Target, a CdiI immunity protein domain-containing protein from Curtobacterium: MDFEALKARTPAISSILSGAFHQDWQDDWDSAEDVWRAAIDDAPSPQISQLDADSALLIEHLHTDADVLRFISVNASGFSPQLDAMREPRQWLRTLHARVQTRTDREGAL

Starting antibody Fv: VH: QVQLQESGPGLVKPSETLSLTCTVSGSSGPIKRVHWVRQPPGKGLEGLGVILRSGSTYYNSALMSRVTISKDNSKSQVSLKMSSLTAADTAVYYCARREGLAPMGVWGQGTTVTVSS VL: DIQMTQSPSSLSASLGDRVTISCSASQGINNELNWYQQKPDGTVKLLIYYALLLHSGVPSRFSGSGSGTDYTLTISSLQPEDIATYYCQQEYSDPATFGGGTKLEIK

The site combines helical surfaces, including Pro11 to Ala20, with an acidic patch at Asp27, Asp28 and Asp30. Antibody residues are marked VH or VL and numbered sequentially along each chain; unmarked residues belong to the target. All structures and outcomes here come from prediction, and no binding has been measured. Each variant is compared with the parent sequence, the best design up to that point.

What happens with VH R33G and VL E32D together? VH Arg33 forms a salt bridge with Asp28, and VL Glu32 rests against Gly19.

Result: The variant is much less likely to bind, by the model. Neither new residue keeps a lasting contact, and VH Lys32 loses its salt bridge to Asp30. Weaker charge pairing is a plausible cause, but the two changes cannot be separated.

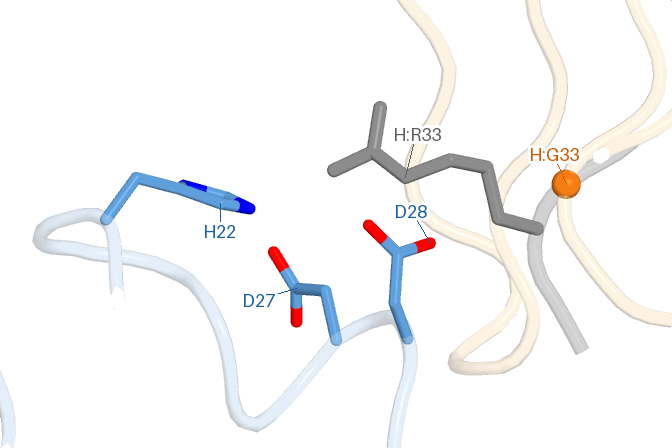
VH R33G near His22, Asp27 and Asp28, with the old side chain gray, the new one orange and target residues blue. Each close-up shows one of several predicted models, with close polar atoms joined by dashes; only those that persist from model to model count as bonds in the text.

How does VL N30S fare? VL Asn30 hydrogen-bonds to the backbone of Asn75.

Result: The modelled interaction gets weaker. Serine only grazes Ser18, and is probably too short to reach Asn75.

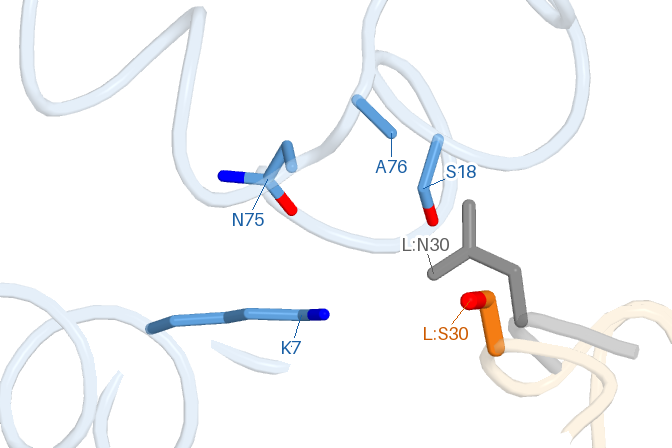
VL N30S with Lys7, Ser18, Asn75 and Ala76.

What does VL Y50Q do? The ring of VL Tyr50 lies over Gly19 and Ala20.

Result: It is predicted to be very harmful. Glutamine contacts Ser15 and Gly19 but not Ala20. Small residues leave a flat stretch of helix, which a ring likely covers better than a flexible polar chain.

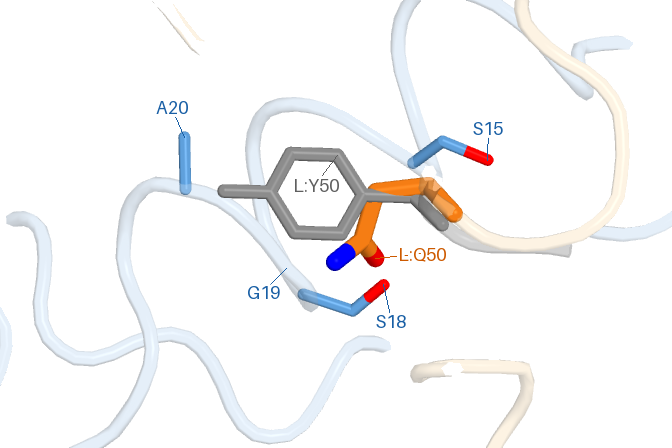
VL Y50Q with Ser15, Ser18, Gly19 and Ala20.

And VL Y50V, which puts a small hydrophobic side chain where the ring meets Gly19 and Ala20?

Result: This variant underperforms badly in silico, and the antibody cannot be placed reliably. Hydrophobicity alone seems no substitute for tyrosine's breadth and reach.

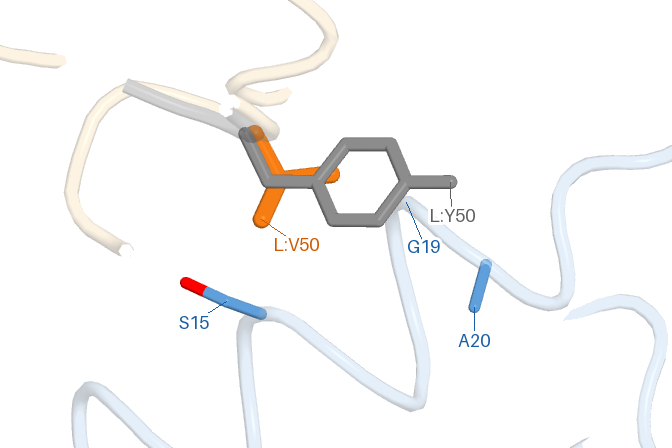
VL Y50V with Ser15, Gly19 and Ala20.

What follows from pairing VH R33N with VL L53F? VH Arg33 bridges to Asp28, while VL Leu53 nestles among Ala12, Ser15 and Gln47.

Result: The pair is predicted to destabilize the complex severely. No trustworthy arrangement emerges, so the lost charge, the added bulk or both could be responsible.

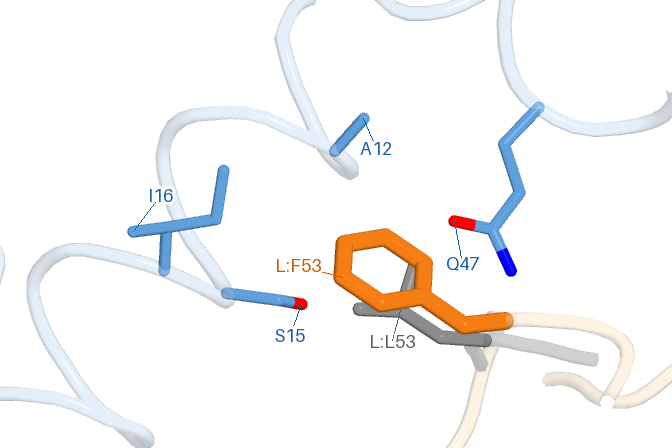
VL L53F with Ala12, Ser15, Ile16 and Gln47.

How about VH K32A with VL S56P? VH Lys32 pairs with Asp30, and VL Ser56 just brushes Pro44.

Result: By the model, binding becomes less likely. Proline settles against Pro44, but alanine makes no lasting contact, and VH Arg53 loses its hydrogen bond to the Gln26 backbone. Neither change can be singled out.

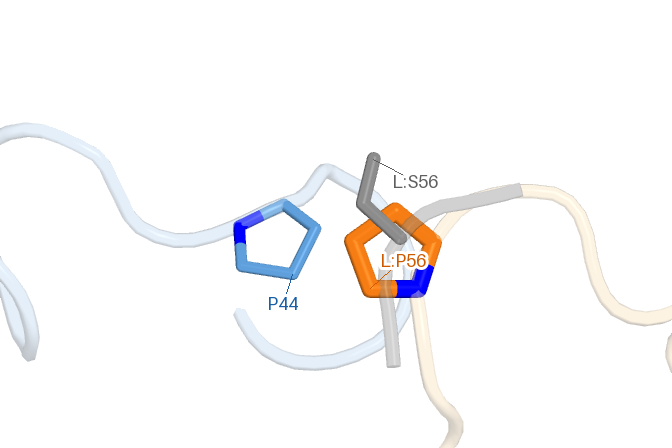
VL S56P beside Pro44.

What is the effect of VH S54L? VH Ser54, in CDR-H2, lightly touches Asp27.

Result: The change is predicted to be harmful. Leucine presses against Asp27, while the contacts of VH Lys32 with Asp30 and VL Tyr50 with Ala20 disappear. A greasy side chain may be a poor neighbour for a carboxylate that favors water.

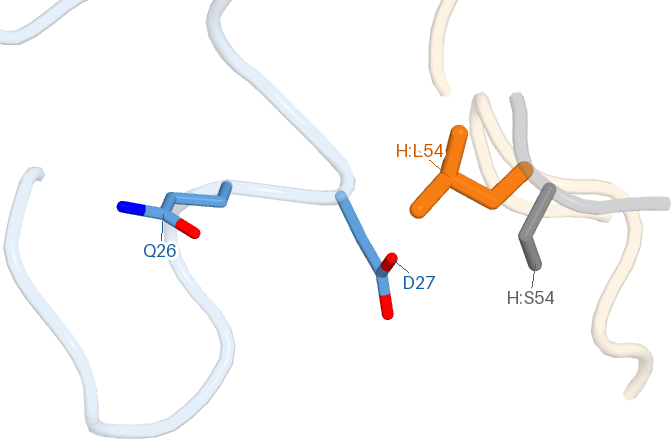
VH S54L with Gln26 and Asp27.

How does VL Y50R compare with the tyrosine that covers Gly19 and Ala20?

Result: It underperforms in silico, though less severely than glutamine or valine. Arginine hydrogen-bonds to Ser18 and keeps Gly19, but misses Ala20. Its length and flat tip may partly stand in for the ring.

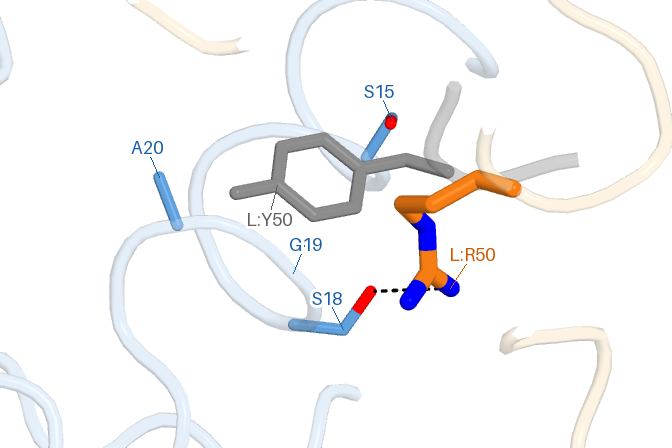
VL Y50R with Ser15, Ser18, Gly19 and Ala20.

What comes of VL D94N? VL Asp94, in CDR-L3, has no persistent contact with the target.

Result: The modelled interaction gets stronger, and this variant becomes the parent sequence. Asparagine only skims Asp24, but VH Arg53 and VH Ser54 gain backbone hydrogen bonds to Asp27. Removing a negative charge near an acidic surface probably eases repulsion, which can act without direct contact.

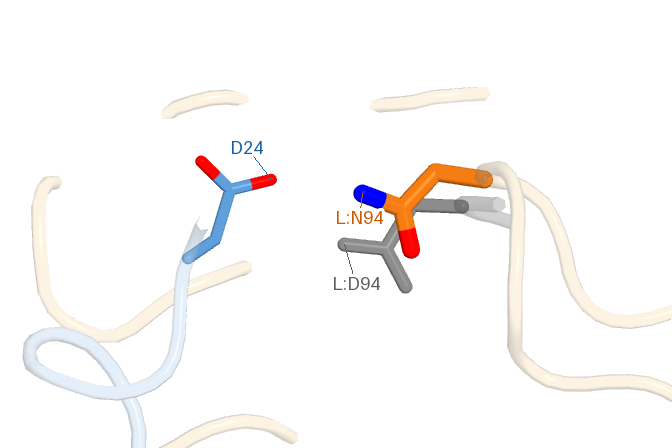
VL D94N near Asp24.

What about VH L101F together with VL S56Q? VH Leu101, in CDR-H3, sits against Trp29, Ala38 and Ala39, and VL Ser56 grazes Pro44.

Result: Binding is far less likely, by the model, which finds no dependable placement. Phenylalanine may overfill the hydrophobic patch, although the glutamine cannot be ruled out.

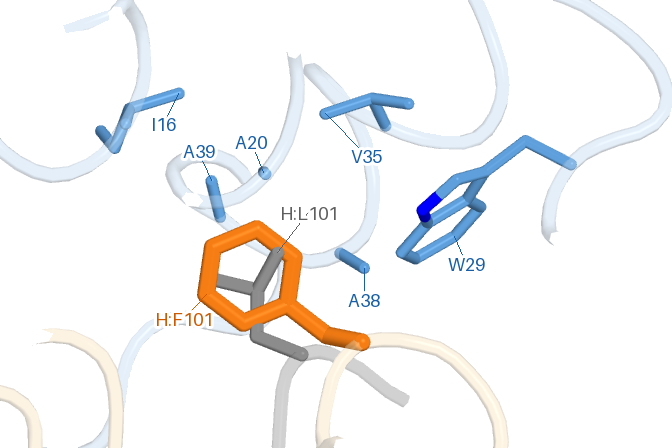
VL and VH aside, the side chain changed by VH L101F is shown with Ile16, Ala20, Trp29, Val35, Ala38 and Ala39.

How do VH L52I and VL E32R perform together? VH Leu52 leans on Asp27, and in this parent sequence VL Glu32 has only glancing contact with Ser18, Gly19 and His22.

Result: The pair is predicted to stabilize the complex, and both changes are carried forward. Isoleucine still meets Asp27. Arginine lies along Gly19 and His22, hydrogen-bonding to His22 and the Gly19 backbone. Its donor groups and positive charge plausibly suit this acidic target, but this variant alone cannot assign the credit.

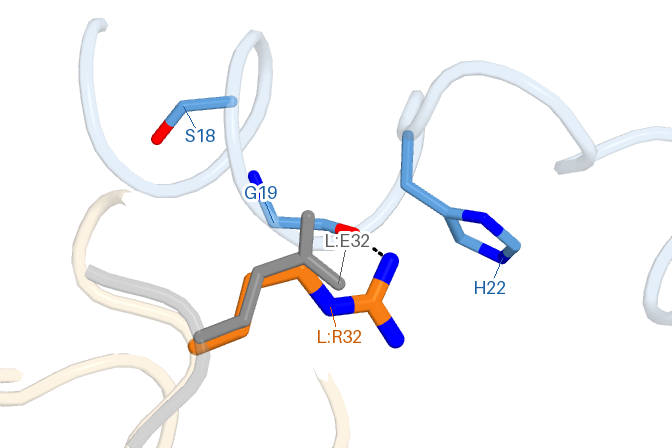
VL E32R with Ser18, Gly19 and His22.

What does VL L52F bring? VL Leu52, in CDR-L2, contacts Pro11.

Result: It outperforms the parent sequence in silico and takes its place. Phenylalanine spreads across Pro11, Ala12 and Gln50. The broader packing apparently outweighs the loss of hydrogen bonds from VL Tyr49 to Gln47 and from VH Arg53 to the Trp29 backbone.

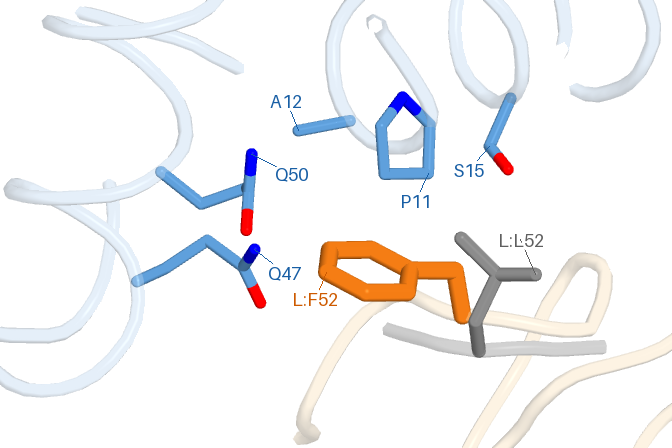
VL L52F with Pro11, Ala12, Ser15, Gln47 and Gln50.

What happens when VH K32G removes the lysine that pairs with Asp30?

Result: The change is predicted to be harmless but brings no gain, so the parent sequence stays. Glycine has no lasting contact, while VH Arg53 gains contacts with Asp28 and the Trp29 backbone, perhaps compensating. The lysine's salt bridge looks dispensable here, which cautions against blaming it alone for earlier losses.

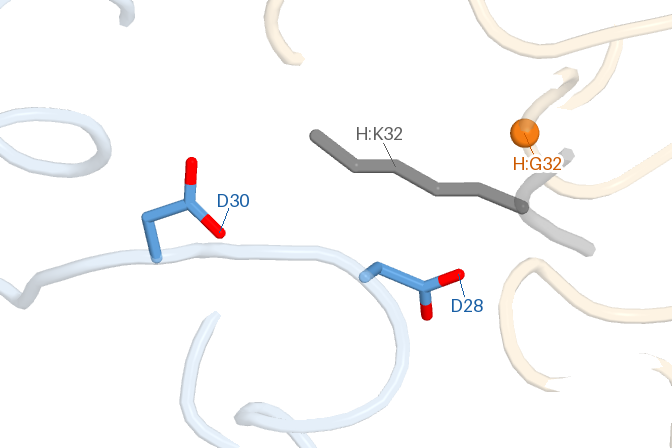
VH K32G with Asp28 and Asp30.

And VH G100D? VH Gly100 lies at the fringe of Trp29 and Ala38.

Result: This is predicted to destabilize the complex. Aspartate makes the same faint contacts, but neighbouring VH Leu101 loses Ala38, and the salt bridge from VH Lys32 goes. The acid may be repelled by nearby Asp42, or the loop may need glycine's flexibility.

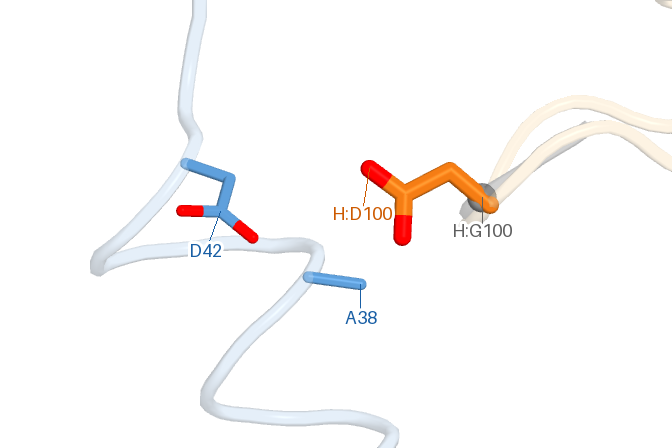
VH G100D with Ala38 and Asp42.

What does VH I52L do? It restores the original leucine where VH Ile52 now only brushes Asp27.

Result: The modelled interaction is essentially unchanged, and isoleucine is retained. Leucine sits closer against Asp27, and VH Arg53 gains hydrogen bonds there, while VH Lys32 lets go of Asp30. Since either residue serves, the earlier paired gain probably came from VL E32R.

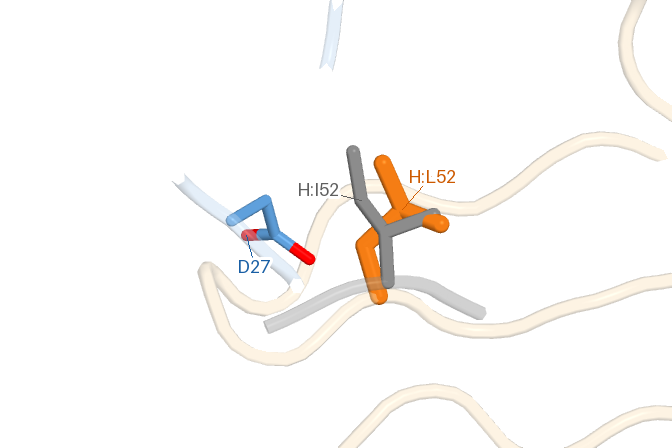
VH I52L beside Asp27.

The best design overall carries VH L52I with VL E32R, L52F and D94N. It is much more likely to bind than the starting Fv, by the model, and its interface is predicted with confidence.

Final sequence: VH: QVQLQESGPGLVKPSETLSLTCTVSGSSGPIKRVHWVRQPPGKGLEGLGVIIRSGSTYYNSALMSRVTISKDNSKSQVSLKMSSLTAADTAVYYCARREGLAPMGVWGQGTTVTVSS VL: DIQMTQSPSSLSASLGDRVTISCSASQGINNRLNWYQQKPDGTVKLLIYYAFLLHSGVPSRFSGSGSGTDYTLTISSLQPEDIATYYCQQEYSNPATFGGGTKLEIK

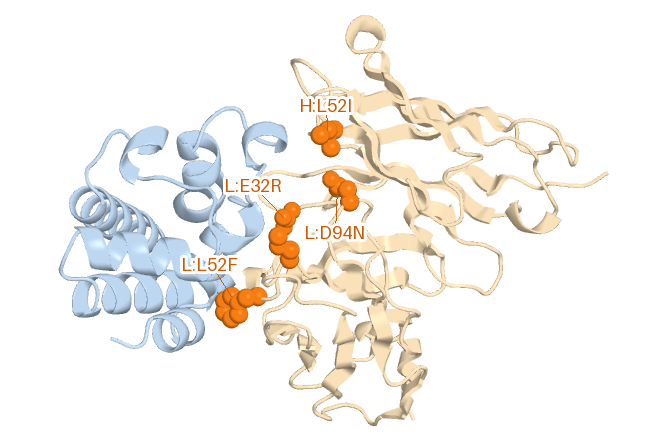
The whole final complex, with the target pale blue, the binder pale orange and side chains that differ from the start as orange spheres.

What does this target want from a binder? Along its helices, the predictions favor aromatic cover: VL Tyr50 over Ser15, Gly19 and Ala20, and VL Phe52 over Pro11, Ala12 and Gln50. They also favor hydrogen-bonding side chains with enough reach, namely VL Arg32 toward Gly19 and His22, and VL Asn30 toward Asn75. Leucines complete the packing, at VL 53 and 54 near Gln47 and at VH 101 against Trp29, Ala38 and Ala39.

At the acidic patch, the favored design presents VH Arg33 to Asp28, VH Arg53 to Asp30 and VH Arg98 to the Asp28 backbone and Trp29. VH Lys32 can give way to glycine, and VH 52 accepts leucine or isoleucine.

The predictions argue against acids at VL 94, VH 100 and probably VL 32, against leucine at VH 54, and against glutamine, valine or arginine at VL 50. Removing VH Arg33, or putting phenylalanine at VH 101 or VL 53, also looks risky, though each was tried only alongside another change.